The target is a ribosomal subunit interface protein from the Parcubacteria group.

Target sequence: MNITIQATNFELTEAIKIYIHEKFDAFSRVLERWEKEGPLELKVEVAKTTQHHRHGDVFYAEVTLILPGKTLRAQDTEPDLHKAIDRVKDILHEEIKKYKDKQTV

Starting nanobody, numbered sequentially along the chain: QVQLQESGGGLVQAGGSLRLSCAASGSTVSTSKVTWYRQAPGKQREWVATMTGMGFKLYASSVEGRFTLSRDNAKNTVYLQMNSLKPEDTAVYYCNLWTGNEDYWGQGTQVTVSS

Modelled complex:
Amino acid sequence: MNITIQATNFELTEAIKIYIHEKFDAFSRVLERWEKEGPLELKVEVAKTTQHHRHGDVFYAEVTLILPGKTLRAQDTEPDLHKAIDRVKDILHEEIKKYKDKQTV
Amino acid sequence: QVQLQESGGGLVQAGGSLRLSCAASGSTVSTSKVTWYRQAPGKQREWVATMTGMGFKLYASSVEGRFTLSRDNAKNTVYLQMNSLKPEDTAVYYCNLWTGNEDYWGQGTQVTVSS
């Protein structure tokens, strides 16, 4: 799985890259069958932003996984960057389960 | 080949409005992250607003409530509507497109807000 990452409005540190890879690299085993002809592409967007009615920074996370015949996406916004990443990982995991079930049924 | 063209800049009085356009060719804006930056003379480039790959809109605190992103997929263009302009909004505005693999930049459009 090829993971590409872009950050907006904050520094994408090595620690953040490692955290993102730790959360998403596990999906390569879950999707091994779909990677026979080459690695799948996972796009990760993270941003520091503000929300209307909130005081202080929040973190937006978004993932896009391109599969044969379908693109899976997840997003979440949290006061903590790691929490936003965890949430989109869990959402994407559920979307992967749905995709695999439709392929076998 | 991906190319970006900004347009819609100009001279406007404080309190006025402008709409900037970022027109793309060679890639689609509907599945790409499009970000507006600005740079005033002698200052570092600063983030203004982002249309995410999923179409969510993020704004810098300095422009939130005054600037609005929109997208026209048929024209392959992202717009930045700038209302209630202030002299401190004076800058060259650049759009950036991230395809998930590479960044592309426009040449910029000048916005000048007079008091």

All structures and effects of substitutions described here were predicted by computer, not measured.

With aspartate 103 changed to arginine, predicted binding was far worse. Asp103, in the nanobody's CDR3, had hydrogen bonded to the target's Gln6, and the variant could not be placed reliably on the target. A long, positive side chain may have been hard to accommodate there. The starting design remained the parent.

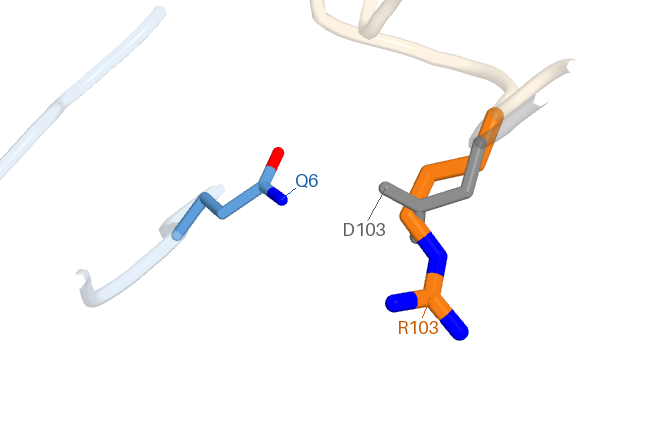
Aspartate 103 to arginine beside Gln6, with the old side chain in gray, the new one in orange and the target's residues in blue. The close-ups each come from a single predicted structure, whose polar contacts are dashed; the text counts only contacts that most of the models share.

Introducing phenylalanine 56 to asparagine, threonine 99 to isoleucine, glycine 100 to tyrosine and aspartate 103 to tyrosine left predicted binding about the same. In CDR2, Phe56 had rested against the target's Tyr60 and Gln75; asparagine hydrogen bonded to both and still leaned on Tyr60. The CDR3 substitutions gave up hydrogen bonds to the target's Lys43, Thr4 and Gln6. Gains and losses may have cancelled, and the parent stayed.

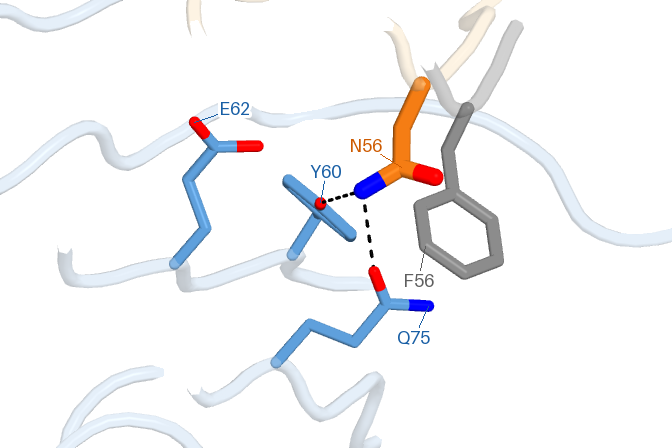
Phenylalanine 56 to asparagine, with the target's Tyr60, Glu62 and Gln75.

Here is what glycine 53 to threonine did in CDR2: it raised predicted affinity. Glycine had offered only backbone hydrogen bonds, to the target's Glu45 and Arg73. Threonine kept the first, exchanged the second for one to Glu62, and added a side-chain bond to Glu45. A hydroxyl is a natural partner for a carboxylate, which probably helped. This variant became the parent.

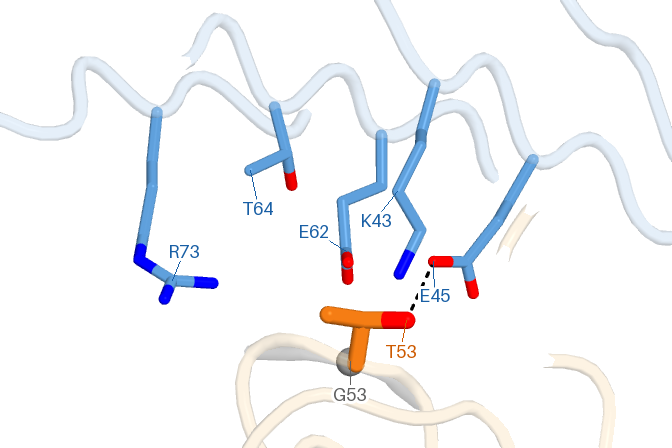
Glycine 53 to threonine, with the target's Lys43, Glu45, Glu62 and Arg73.

For phenylalanine 56 to valine, the computed binding outlook was positive. Valine still sat against the target's Tyr60 but no longer reached Gln75. The contacts alone did not explain the gain, though a compact side chain may have let CDR2 settle more comfortably. Val56 was carried forward.

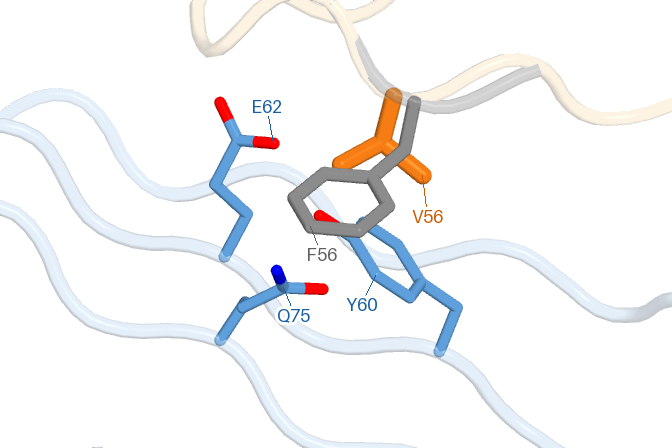
Phenylalanine 56 to valine, with the target's Tyr60, Glu62 and Gln75.

In the variant combining threonine 31 to alanine, threonine 53 to valine, threonine 99 to alanine and glycine 100 to serine, predicted recognition was poorer than in the parent. Valine resembles threonine in shape but has no hydroxyl, and position 53 lost its side-chain bonds to the target's Lys43 and Glu45. Backbone bonds from CDR1 and CDR3 to the target's Lys43 and Thr4 also disappeared, and the nanobody's Trp98 drew away from Thr4 and Ile5. Any of these losses could have contributed, and none of the substitutions was kept.

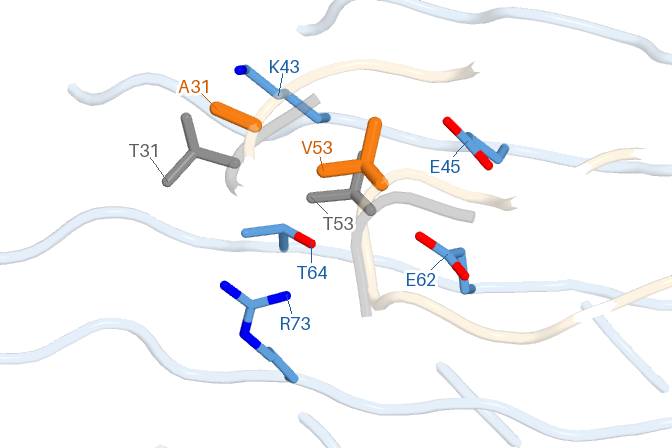
Threonine 53 to valine and threonine 31 to alanine, with the target's Lys43, Glu45 and Glu62.

The variant with methionine 54 to serine, tyrosine 59 to aspartate, threonine 99 to glutamine and asparagine 101 to arginine was predicted to bind better. Met54 had lain across the target's Glu62, Arg73 and Gln75, whereas serine's hydroxyl bonded to Glu62 and Gln75, a plausible match for this polar patch. Asn101 had only grazed the target, but arginine formed a salt bridge with its Glu41. Asp59 and Gln99 made little contact.

All four substitutions entered the new parent, with the credit undivided. The nanobody's Asp103 also let go of the target's Gln6, so that bond appeared dispensable.

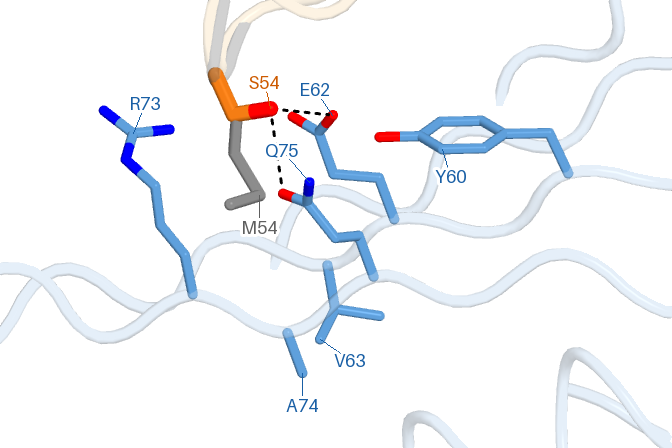
Methionine 54 to serine, with the target's Glu62, Arg73 and Gln75.

Under threonine 28 to serine, threonine 53 to aspartate, serine 54 to lysine and glutamine 99 to serine, modelled binding was far worse. No dependable complex emerged, and the parent stood. Thr28 and Gln99 had made little or no contact, so suspicion fell on CDR2. There, aspartate would bring a negative charge to the target's Glu45, and lysine would replace a small hydroxyl bonded to Glu62 and Gln75.

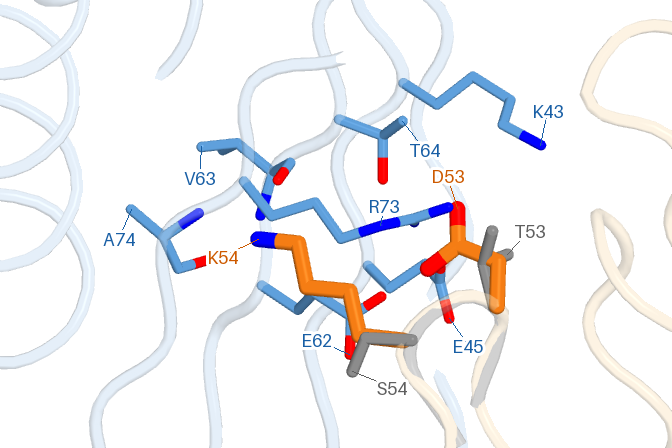
Threonine 53 to aspartate and serine 54 to lysine, laid onto the parent's pose near the target's Glu45, Glu62 and Arg73.

Introducing arginine 101 to glutamate sharply lowered predicted binding. Arginine had paired with the target's Glu41, and the variant had no trustworthy placement. Reversing the charge ruled out that salt bridge and probably added repulsion, so Arg101 stayed.

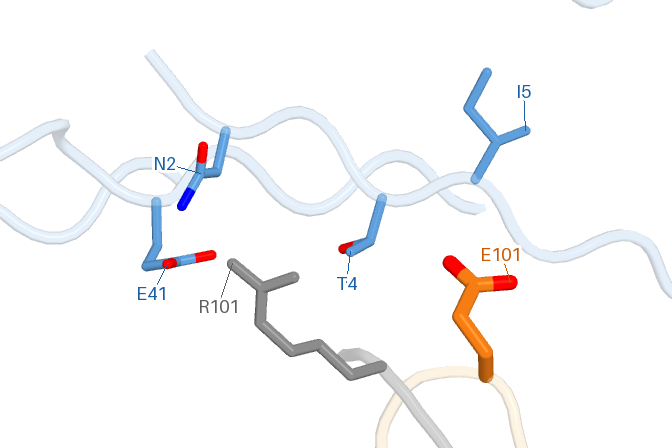
Arginine 101 to glutamate, with the target's Asn2, Thr4, Ile5 and Glu41.

Here is what serine 54 to tyrosine, valine 56 to alanine, leucine 58 to isoleucine and glycine 100 to tyrosine did together: they greatly reduced predicted affinity. The binding mode became uncertain, and the set was dropped. Tyrosine may have been too bulky for Ser54's place beside the target's Glu62 and Gln75, while the substitutions at 56 and 58 reshaped the surface that met its Tyr60. Gly100 had bonded to the target's Thr4, although tyrosine there had been tolerated in an earlier combination.

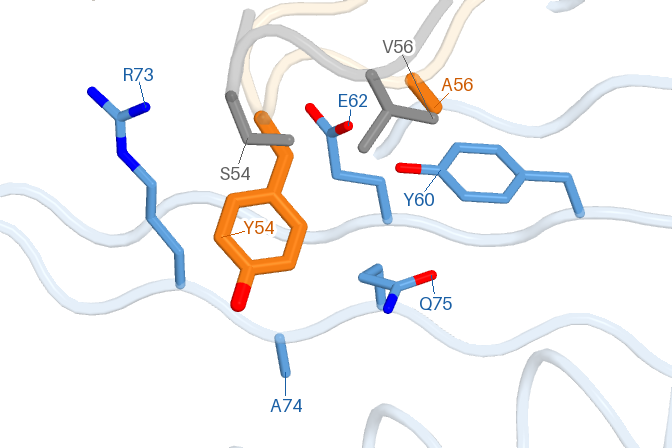
Serine 54 to tyrosine and valine 56 to alanine, with the target's Tyr60, Glu62 and Gln75.

For lysine 33 to glutamate, threonine 52 to asparagine, threonine 53 to glycine and arginine 101 to tyrosine, the predicted outlook was strongly negative. In the parent, CDR1's Lys33 had hydrogen bonded to the target's Gln6 and Thr8 and lain against Glu45. The other substituted residues had engaged the target's Glu62, Glu45 and Glu41. Stripping positive charge and hydroxyls from this acidic surface probably explained why no convincing complex formed. The parent was unchanged.

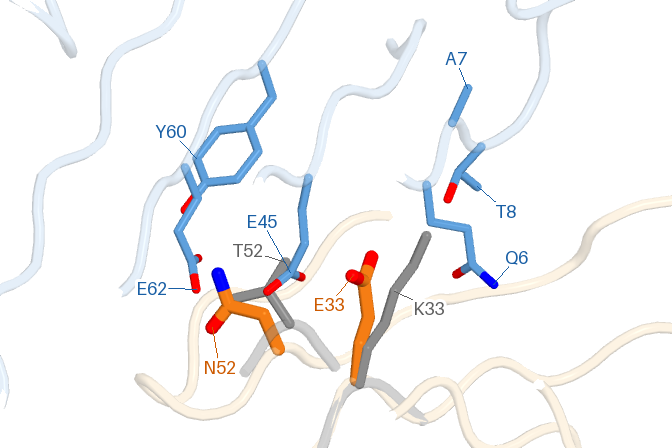
Lysine 33 to glutamate and threonine 52 to asparagine, laid onto the parent's pose near the target's Gln6, Thr8, Glu45 and Glu62.

In the variant with lysine 33 to phenylalanine, valine 56 to isoleucine, leucine 58 to tryptophan and arginine 101 to asparagine, computed recognition was much poorer. Its position on the target was unresolved, and it was discarded. Phenylalanine could not supply lysine's hydrogen bonds, nor asparagine a salt bridge, and larger side chains may have crowded the target's Tyr60.

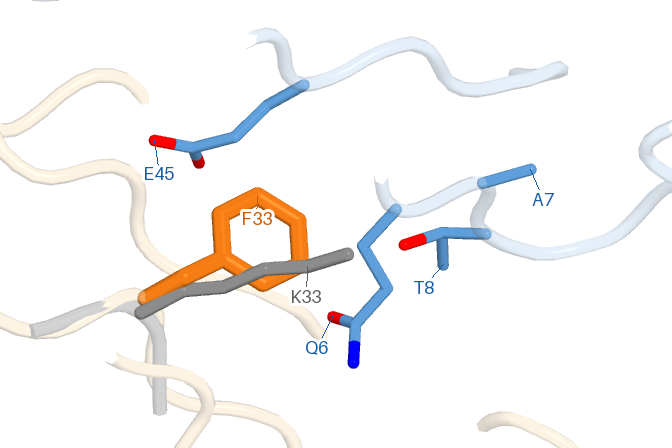
Lysine 33 to phenylalanine, laid onto the parent's pose near the target's Gln6, Thr8 and Glu45.

The threonine 52 to isoleucine variant was predicted to bind far worse. Thr52, in CDR2, had both rested on the target's Tyr60 and hydrogen bonded to Glu62, and the variant gave no reliable structure for the complex. Isoleucine keeps threonine's branching but adds bulk and lacks the hydroxyl, which suggested a need for a small polar residue. Thr52 remained.

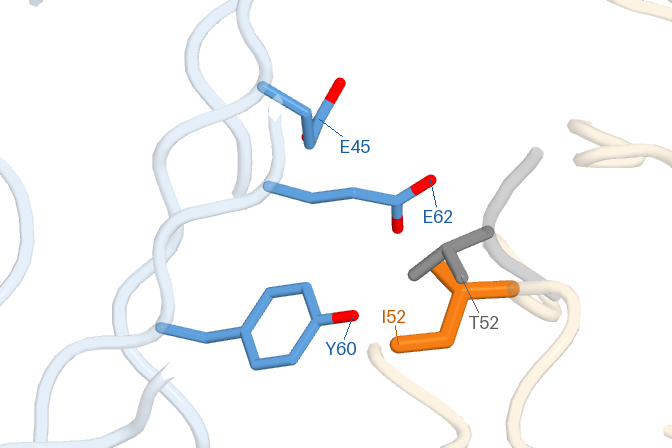
Threonine 52 to isoleucine, with the target's Glu45, Tyr60 and Glu62.

Under lysine 33 to glutamine, expected binding was far worse. Glutamine could in principle have bonded to the target's Gln6 and Thr8 as lysine had, yet the variant found no stable placement in the prediction. Lysine's reach, or its positive charge near the target's Glu45, probably mattered, and it was retained.

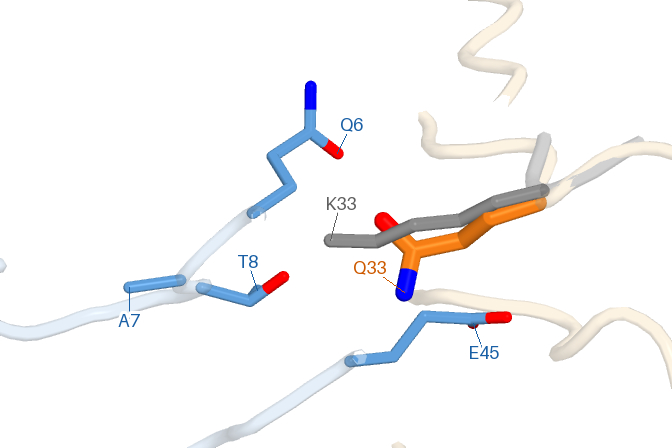
Lysine 33 to glutamine, laid onto the parent's pose near the target's Gln6, Thr8 and Glu45.

Introducing tryptophan 98 to methionine lowered predicted binding steeply. In CDR3, Trp98 had spread across the target's strand residues Thr4, Ile5, Gln6, Lys43 and Glu45. Methionine is hydrophobic too, but probably could not stand in for a broad, rigid ring. No credible complex was obtained, and the parent stayed.

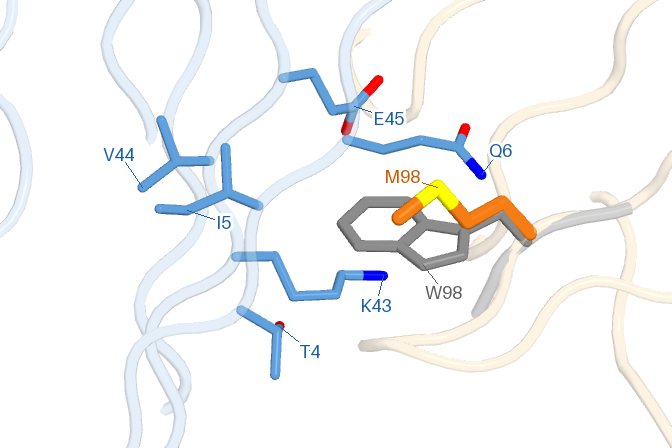
Tryptophan 98 to methionine, laid onto the parent's pose near the target's Thr4, Ile5, Gln6, Lys43 and Glu45.

Here is what tryptophan 98 to tyrosine did: it cut predicted affinity severely. This variant also lacked a reliable binding mode, so Trp98 was kept. An aromatic ring alone was not enough, which suggested that covering those target strands took tryptophan's full size and shape.

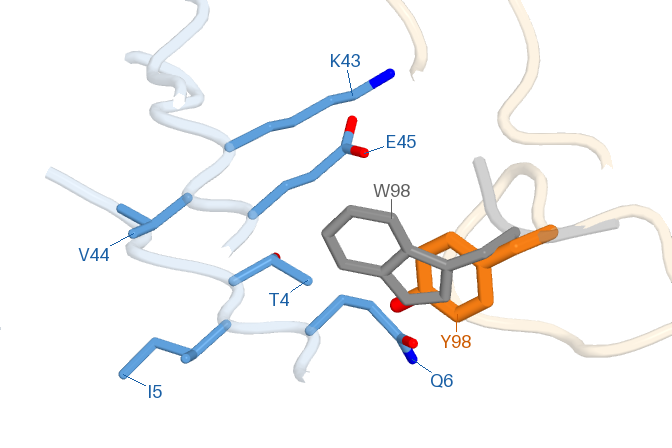
Tryptophan 98 to tyrosine, with the target's Thr4, Ile5, Gln6, Lys43 and Glu45.

For arginine 101 to asparagine, the modelled outlook was strongly negative. The restored asparagine rested on the target's Thr4, without a salt bridge to Glu41. The nanobody's Asp103 regained its bond to the target's Gln6, but Ser54 lost its bond to Gln75 and Gly100 its bond to Thr4. This reversal isolated Arg101 as important to the parent, probably through charge pairing, and the arginine stayed.

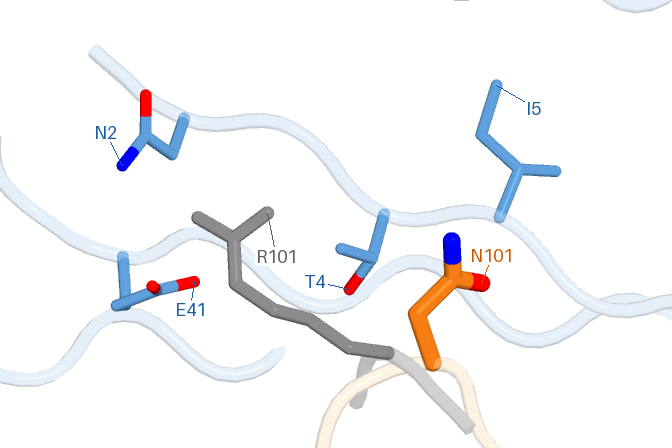
Arginine 101 to asparagine, with the target's Asn2, Thr4, Ile5 and Glu41.

The best design carried Thr53, Ser54, Val56, Asp59, Gln99 and Arg101. It was predicted to bind far better than the starting nanobody, with a confidently modelled interface.

Final sequence: QVQLQESGGGLVQAGGSLRLSCAASGSTVSTSKVTWYRQAPGKQREWVATMTTSGVKLDASSVEGRFTLSRDNAKNTVYLQMNSLKPEDTAVYYCNLWQGREDYWGQGTQVTVSS

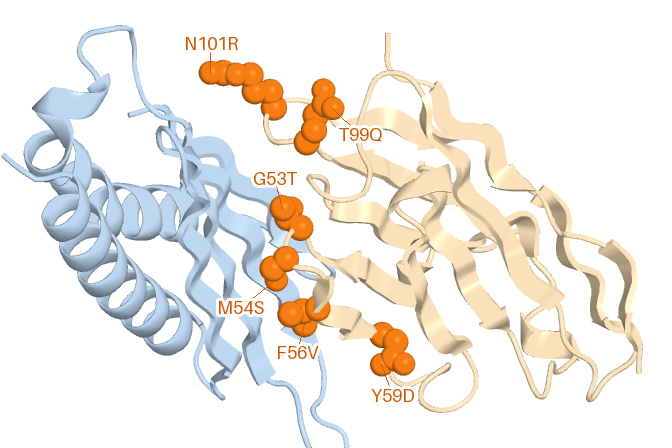
The whole final complex, with the target in pale blue, the nanobody in pale orange and the side chains that differ from the start as orange spheres.

The predictions favored a binder that met this target's exposed strands with a broad ring, positive charges and small hydroxyls. The nanobody's Trp98 covered the patch from Thr4 to Gln6 and across to Lys43 and Glu45. Its Lys33 reached the target's Gln6 and Thr8 beside Glu45, and its Arg101 paired with Glu41. In CDR2, Thr52, Thr53 and Ser54 supplied hydroxyls to the target's Glu45, Glu62 and Gln75, though Ser54 was never tested alone. Against the target's Tyr60, the predictions preferred compact valine to phenylalanine at position 56, with Leu58 alongside.

They disfavored shrinking the ring at 98, removing or reversing the charge at 33 or 101, replacing the hydroxyl at 52 with hydrophobic bulk, and placing arginine at 103. Acidic residues facing the target's glutamates and large side chains at 54 or 58 also looked unfavorable, although most of that evidence came from combined substitutions.